# Nanobody variants against a bacterial histidine phosphatase family protein

Target, a bacterial histidine phosphatase family protein: MSRTLYLLRHGQTRYNAELRLQGRCNSELTAKGEAQALAMGASLAKLLAEPADWTLYASPLGRARQTAERVCQQLGLDQARIVWDERLVELGMGEWESRRVPELLAAHPELDLEQPDWYLQAPEGESFQSIQGRALSWLQDERIAERAIVVSHGLFGAMLRGAYADLDYTTTWLQELPQDAFFKLSGGRIERIPC

Starting nanobody (VHH), numbered sequentially along the chain: DVQLVESGGGLVQPGGSLRLSCAASGFTSSDDEIGWFRQAPGKEREFIGAILWDTGDAYYAISERGRFTISRDNSKNTLYLQMNSLRPEDTAVYYCAADDPDFDSGRVRGFAKYWGQGTLVTVSS

A model of the two together, with the target as the first chain:
Amino acid sequence: MSRTLYLLRHGQTRYNAELRLQGRCNSELTAKGEAQALAMGASLAKLLAEPADWTLYASPLGRARQTAERVCQQLGLDQARIVWDERLVELGMGEWESRRVPELLAAHPELDLEQPDWYLQAPEGESFQSIQGRALSWLQDERIAERAIVVSHGLFGAMLRGAYADLDYTTTWLQELPQDAFFKLSGGRIERIPC
Amino acid sequence: DVQLVESGGGLVQPGGSLRLSCAASGFTSSDDEIGWFRQAPGKEREFIGAILWDTGDAYYAISERGRFTISRDNSKNTLYLQMNSLRPEDTAVYYCAADDPDFDSGRVRGFAKYWGQGTLVTVSS
């Protein structure tokens, strides 16, 4: 049997609500983000007959940790068993981390938010080759469990889904980044699961 | 439930101005971004701009900077779109939208959870 993955984005954070870029810097889940994390966990609990047979991998960034802990709570899993993986962190946004989008637009009037890859313009930020390479490295890693739950981020999640389904560059960047749904990756297909 | 109701559309001459309103009700949390989109006949829906309700900070599509202004009136729970120097190409149905995770991420993809019914703006040449 091929590997089955459930891929989750962390719940809404304070910086999300403030329209402030995060990247590698962190902010706490909001009350809405807390509810989203619990809802994703509850939804998984209905899908998984034997949660104990699944391994949860998570980004070590605090917002992903907070989300993974809520998912473990809903699944009845020991959060000490969470496998932290640095490859699962968000796109590095360098000098733009913690900056508010309206402030960036004021400073960079040529910046076009309609270009879905605009984050790549961040000075000292992570390259596309780097984030794509992390996604491929994780997917190709034979040590990753056959039944995996992954708690990560919006842009990394899009890269992971793009690599999994062999999407081209444009299609990969045009994908949605939901916080009230997650994805099942199996059999070469991606299924959206709403919470 | 969040409800959004647009008004203020109509017929206007090229070069004219028009102000659209979006009456917003039913917010139960800090879902604080409301934005404007439009859809011309036979075209995809396109982003105009959005406002962070709490601070009043607005941002705009690059093509719309300078002609359109978004503002809000907290006492009336109303969002406004002021459109100046209108062109025939601005003819479209105008929508307000809320609770878009792309707004939270600085993206403008139109995946909003709540949409109004729209108001038609016609700019006749």

Every structure and outcome here is a computed prediction, and none has been tested by experiment.

## R109L

The modelled interface after R109L is plausibly as stable as before, so the starting design remains the incumbent. In CDR3, arginine rests against target L174, whereas leucine finds no lasting partner. The pose shifts, and the salt bridge to target K32 passes from binder D99 to D100, which may offset the loss.

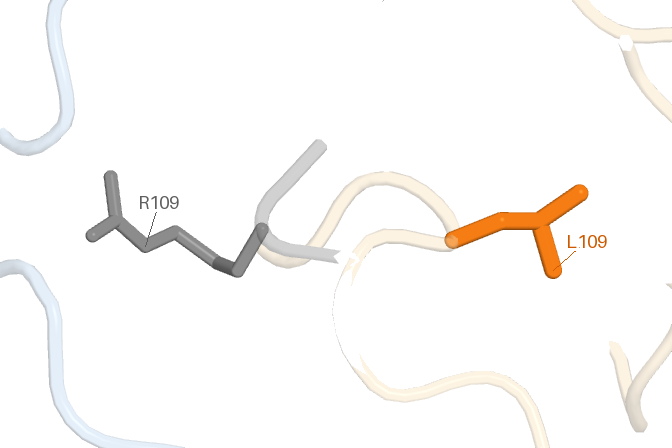
R109L, with the old binder overlaid on the new pose, the old side chain gray and the new one orange; target residues, blue elsewhere, are too distant to appear. These views use one predicted model apiece and draw its polar contacts as dashes; the discussion ignores those that don't recur across predictions.

## F103S

The predicted affinity of the F103S candidate comes out far behind the incumbent's. This CDR3 phenylalanine only grazes target L19, yet with serine the binder cannot be placed reliably. So light a contact does not explain so large a drop.

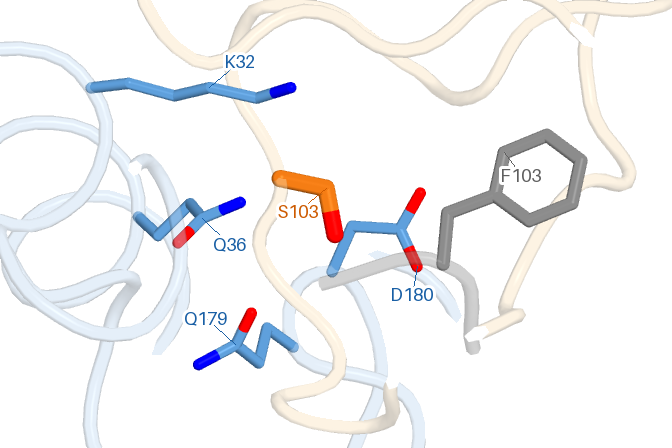
F103S overlaid on the earlier pose, with target K32, Q36, Q179 and D180.

## F111L

Per the model, F111L probably impairs recognition of the target. The CDR3 phenylalanine lies against target E176, and leucine leaves the pose uncertain. A broad, flat ring may suit this surface better than a branched side chain.

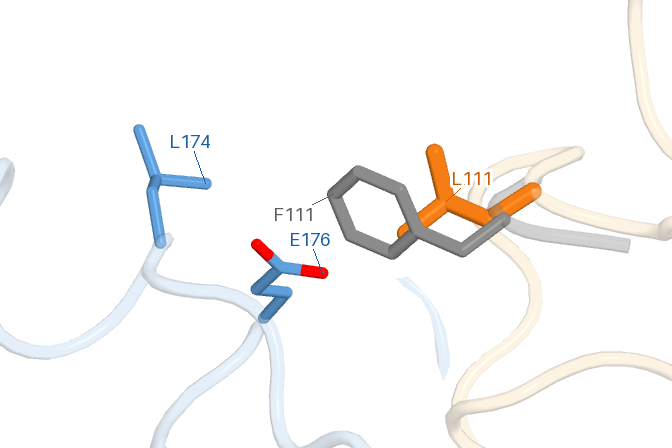
F111L beside target L174 and E176.

## P101Q

With P101Q, the computed interface is plausibly about as stable as the incumbent's. Proline in CDR3 only brushes target R9 and L177, while glutamine hydrogen-bonds to target D180 and the backbone of Q179 and D180. The shifted pose also puts binder D100 near the like-charged target D180 and breaks binder D99's salt bridge, so gains and costs may cancel.

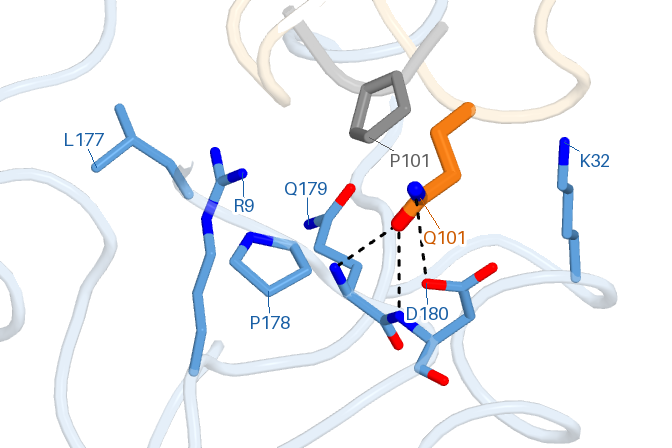
P101Q with target R9, L177, Q179 and D180.

## F111Y

Set against the incumbent, F111Y comes out behind in predicted affinity. Tyrosine meets target E176 just as phenylalanine does, but two other CDR3 residues lose hydrogen bonds: binder S105 to target R9, and binder G106 to target W118. The added hydroxyl may unsettle the loop in this pose.

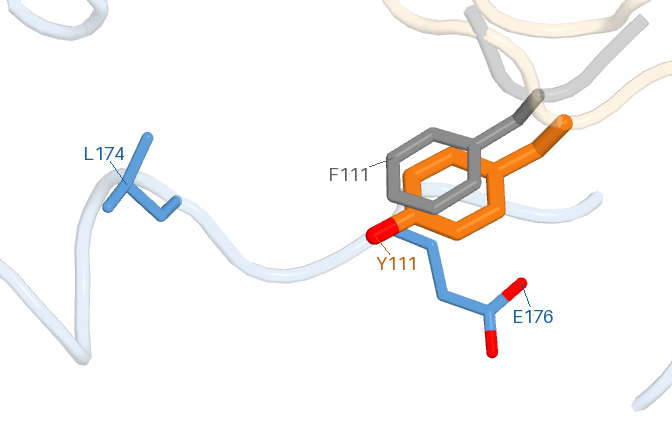
F111Y beside target L174 and E176.

## D99R

The model indicates that D99R probably impairs recognition severely. The CDR3 aspartate forms a salt bridge with target K32, and with arginine no dependable pose emerges. Placing a positive charge opposite a lysine is a likely cause, though the extra bulk could also matter.

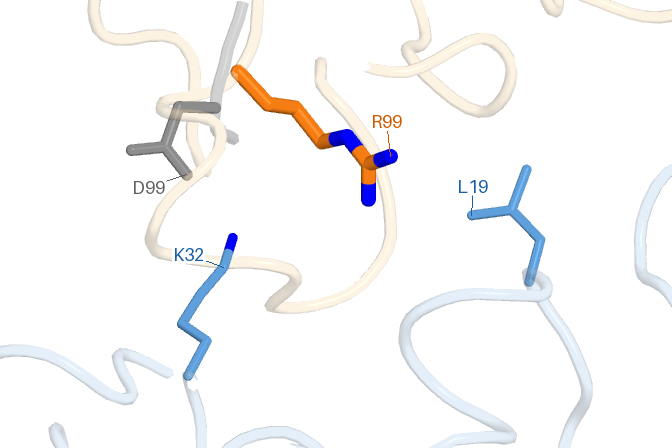
D99R with target L19 and K32.

## G106L

G106L plausibly leaves the predicted interface as stable as before, and the starting design is still the incumbent. The backbone hydrogen bond from this CDR3 glycine to target W118 disappears, and leucine makes no consistent contact. The binder repositions, perhaps compensating through new salt bridges from its D100 and D102 to target K32 and R9, respectively.

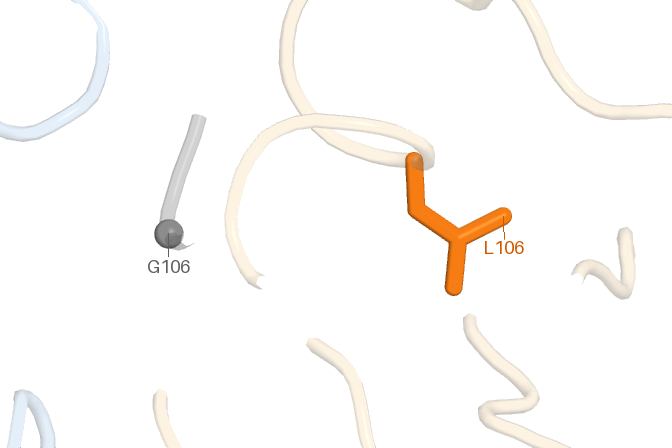
G106L, with the old binder overlaid on the new pose and no target residue near enough to draw.

## L52M+D104Y+R107L

The predicted affinity of L52M+D104Y+R107L comes out ahead, and this candidate becomes the incumbent. In CDR3, D104 hydrogen-bonds to target Q12 and touches N16. Y104 instead nestles among target L21, Y119 and L155 and hydrogen-bonds to the backbone of Q22 and G23. In CDR2, residue 52 moves from target E18 to L19. CDR3 residue 107 gives up its contacts with target Y119, W173, Q175 and L177.

The pose shifts, with binder D100 replacing D99 at target K32 and binder D102 pairing with target R9. Tyrosine's ring and hydroxyl seem well matched to a hydrophobic site edged by backbone groups, but no single mutation can take the credit.

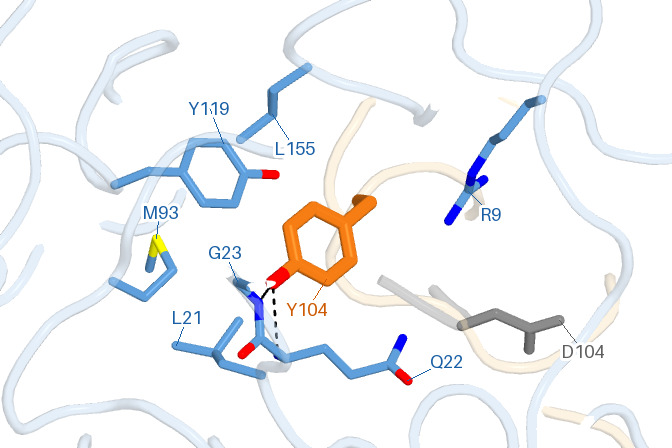
D104Y, with the old binder overlaid on the new pose, among target L21, Q22, G23, Y119 and L155.

## D31R+F103N+Y104N

Per the model, D31R+F103N+Y104N probably impairs recognition by a wide margin. In CDR1, residue 31 trades a salt bridge with target K32 for contact with A17. Binder F103 lies against target L19, V101 and L113, but the two asparagines end up at target Q179 and D180 in a shifted pose. Lost aromatic packing and the charge reversal may both contribute.

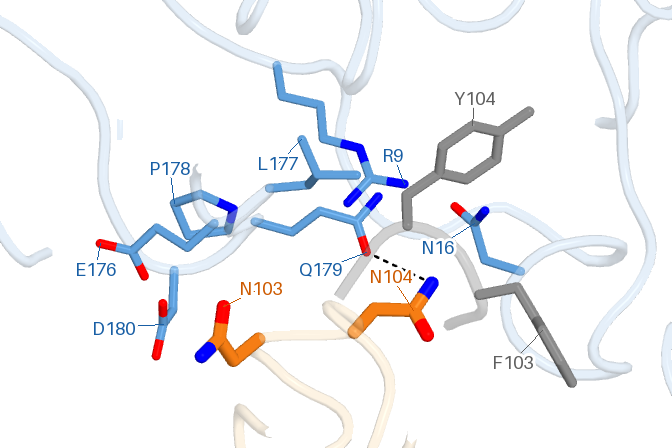
F103N and Y104N, with the old binder overlaid on the new pose, near target R9, Q179 and D180.

## R109A

The modelled interface after R109A is plausibly less stable. In this incumbent, the arginine hydrogen-bonds to the backbone of target W173, which an alanine side chain cannot do. That bond is absent from the starting design, which may be why R109L is tolerated there.

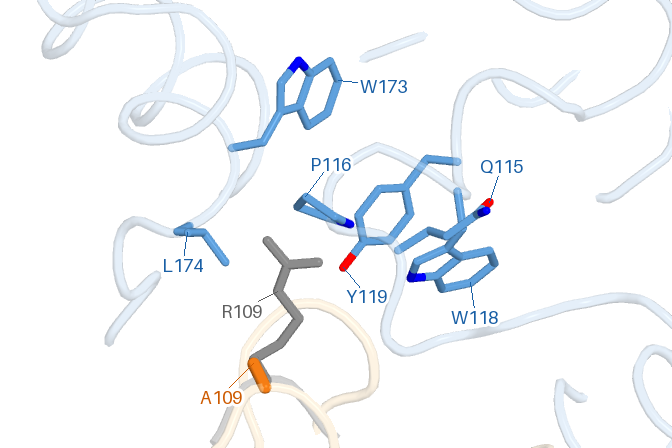
R109A with target P116, Y119, W173 and L174.

## F111Y on L52M+D104Y+R107L

On this background, F111Y comes out even in predicted affinity and is not kept. Tyrosine preserves the ring's contacts with target Q175 and E176 and adds hydrogen bonds to the backbone of L174 and E176. These bring no clear benefit, possibly because they only replace bonds to water.

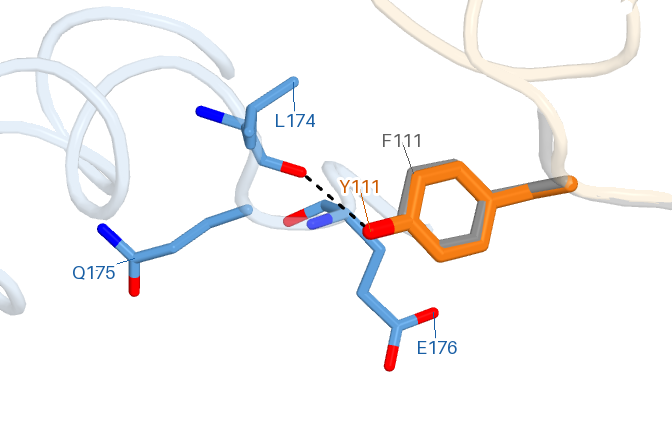
F111Y beside target L174, Q175 and E176.

## E33W+S105I+R109M

According to the model, E33W+S105I+R109M probably weakens recognition. In CDR1, tryptophan makes fuller contact with target L19 than glutamate does. In CDR3, I105 meets target Y119 and M109 meets target E114 and L174, but the former hydrogen bonds to the backbone of target L177 and W173 are gone, and the pose shifts. Nonpolar contact may be a poor exchange for those bonds, although the mutations are not separated here.

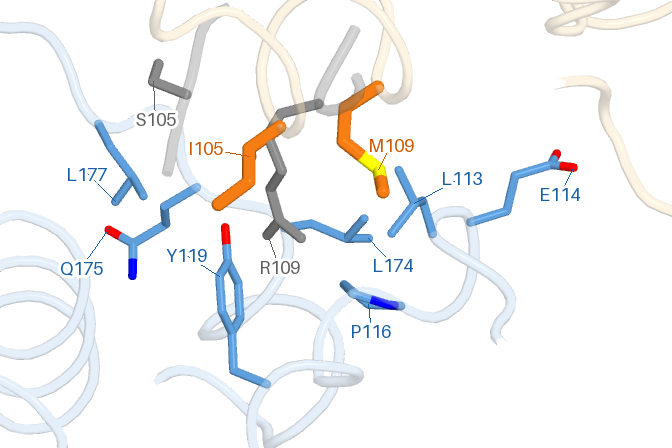
S105I and R109M with target E114, Y119, L174 and L177.

## S105D

After S105D, the computed interface is plausibly less stable. Serine sits against target L177 and hydrogen-bonds to its backbone, while aspartate merely skims target Y119. Binder D31 also loses its salt bridge to target K32. A small, neutral hydrogen-bond donor seems to suit this spot better than a carboxylate.

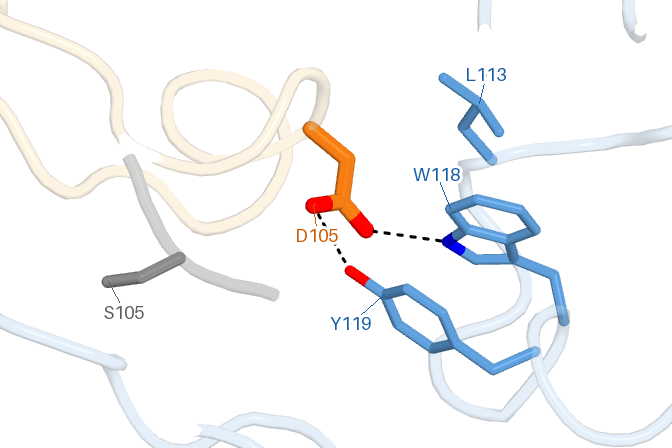
S105D, with the old binder overlaid on the new pose, near target L113, W118 and Y119.

## F103S on L52M+D104Y+R107L

Here the predicted affinity of F103S comes out ahead, making it the new incumbent. Serine gives up the ring's contacts with target V101 and L113, but tucks against target L19, R20 and L21 and hydrogen-bonds to the R20 backbone. The backbone hydrogen bond to target Y119 passes from binder residue 103 to Y104.

The same mutation fares far worse in the starting design. Its value apparently depends on the neighbouring residues and on how CDR3 is seated.

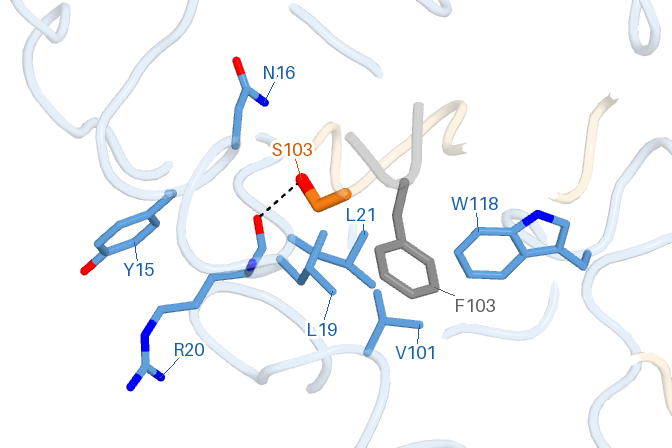
F103S among target N16, L19, R20, L21 and V101.

## M52L

Per the model, M52L probably enhances recognition, and it is carried forward. Restoring the starting CDR2 leucine gives contact with both target E18 and L19, where methionine reaches only L19. The branched side chain may fit more snugly, which suggests that L52M is not the source of the earlier triple mutation's gain.

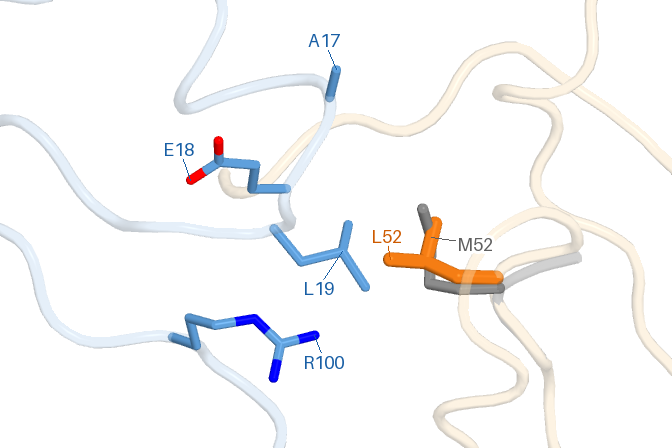
M52L with target A17, E18, L19 and R100.

## D102S

The predicted interface after D102S is plausibly as stable as before, and the incumbent stands. This CDR3 position loses its salt bridge with target R9. Binder Y104 picks up target R9, E90 and L177 while releasing the backbone of Q22 and G23, a rearrangement that may make up for the missing charge pair.

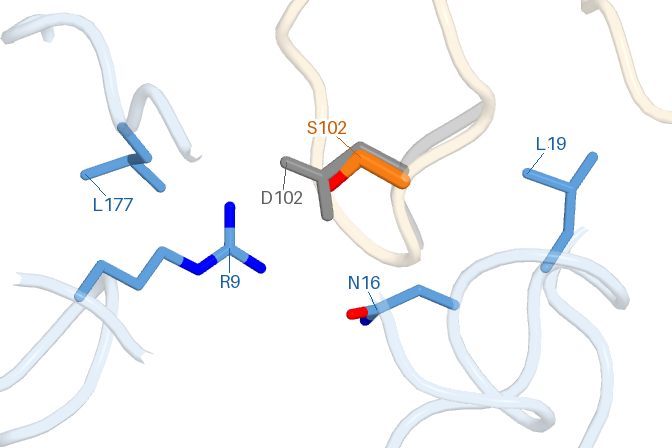
D102S with target R9, N16, L19 and L177.

## S103Y

Against the incumbent, S103Y comes out far behind in computed affinity. Tyrosine loses serine's hydrogen bonds to target N16 and R20, reaching instead to M93 and the Q22 backbone. Meanwhile binder Y104 loses its hold on target L21, Q22 and G23. The adjacent tyrosines appear to compete for one site.

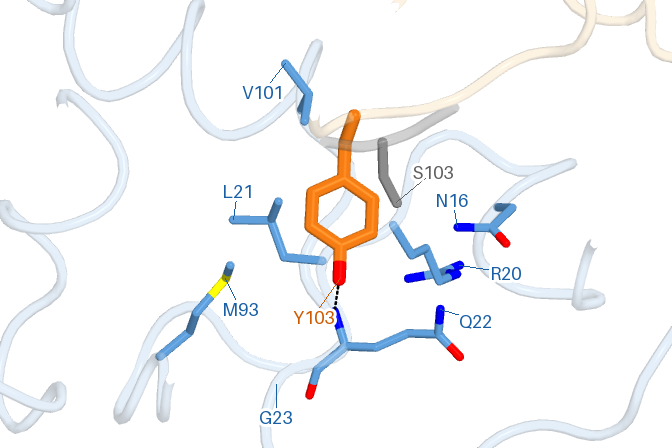
S103Y among target R20, L21, Q22, G23 and M93.

## D32Y

The model suggests that D32Y probably improves recognition, and the candidate becomes the incumbent. The CDR1 aspartate makes only glancing contact with target K32, and tyrosine has no persistent partner. Its neighbour, binder D31, gains a hydrogen bond to target Q12 and a backbone hydrogen bond to target K32. The benefit may therefore be indirect, through the positioning of CDR1.

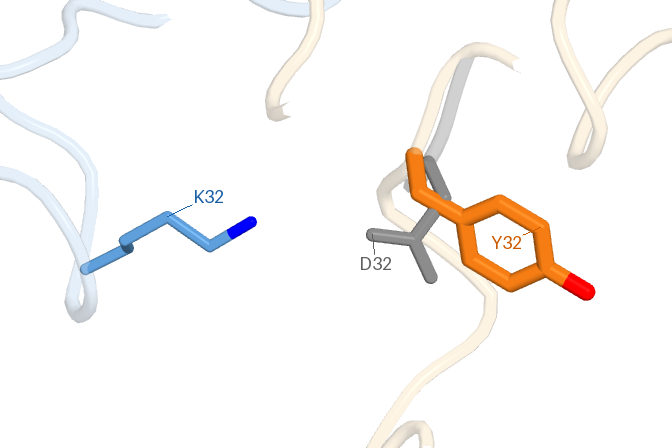
Binder mutation D32Y near target K32.

## D32Y+F103S+D104Y+R107L

The best design overall carries D32Y+F103S+D104Y+R107L. It ranks far ahead of the starting design in the predictions, and its interface is modelled with confidence.

Final sequence: DVQLVESGGGLVQPGGSLRLSCAASGFTSSDYEIGWFRQAPGKEREFIGAILWDTGDAYYAISERGRFTISRDNSKNTLYLQMNSLRPEDTAVYYCAADDPDSYSGLVRGFAKYWGQGTLVTVSS

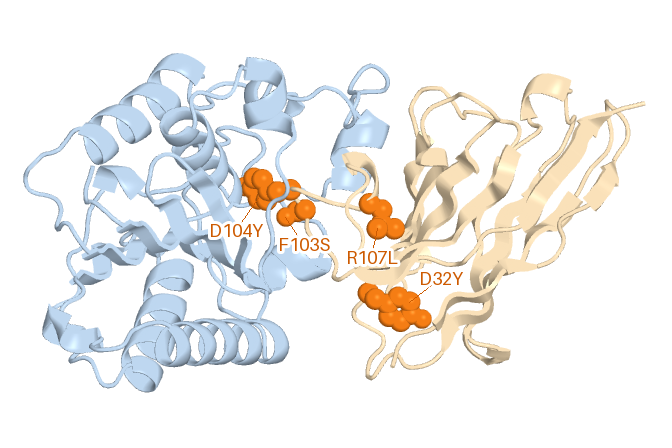
The whole final complex, with the target pale blue, the binder pale orange and the side chains that differ from the start as orange spheres.

## What this target wants from a binder

The predictions favor an interface centred on CDR3. Binder Y104 fills the site formed by target L21, Y119 and L155 and bonds to the nearby backbone. With that tyrosine in place, they favor small, neutral serines on either side, at binder positions 103 and 105. They also favor arginine at 109, reaching the backbone of target W173, and an aromatic ring at 111, against target Q175 and E176.

Charge pairs surround this core in the model. Binder D31 and D100 meet target K32, binder D57 meets target R100, and binder K113 meets target D180. Binder D102 pairs with target R9, though serine does about as well. Leucine is preferred to methionine at binder position 52, and tyrosine to aspartate at 32. Binder Y59, I62 and R65 contact the target between L105 and L113, but no alternatives are tested.

The predictions argue against a second tyrosine at binder position 103, aspartate at 105 and alanine at 109, and, on the starting design, against arginine at 99 and leucine at 111. Because F103S and F111Y each rank differently on different backgrounds, these preferences are best rechecked whenever the pose moves.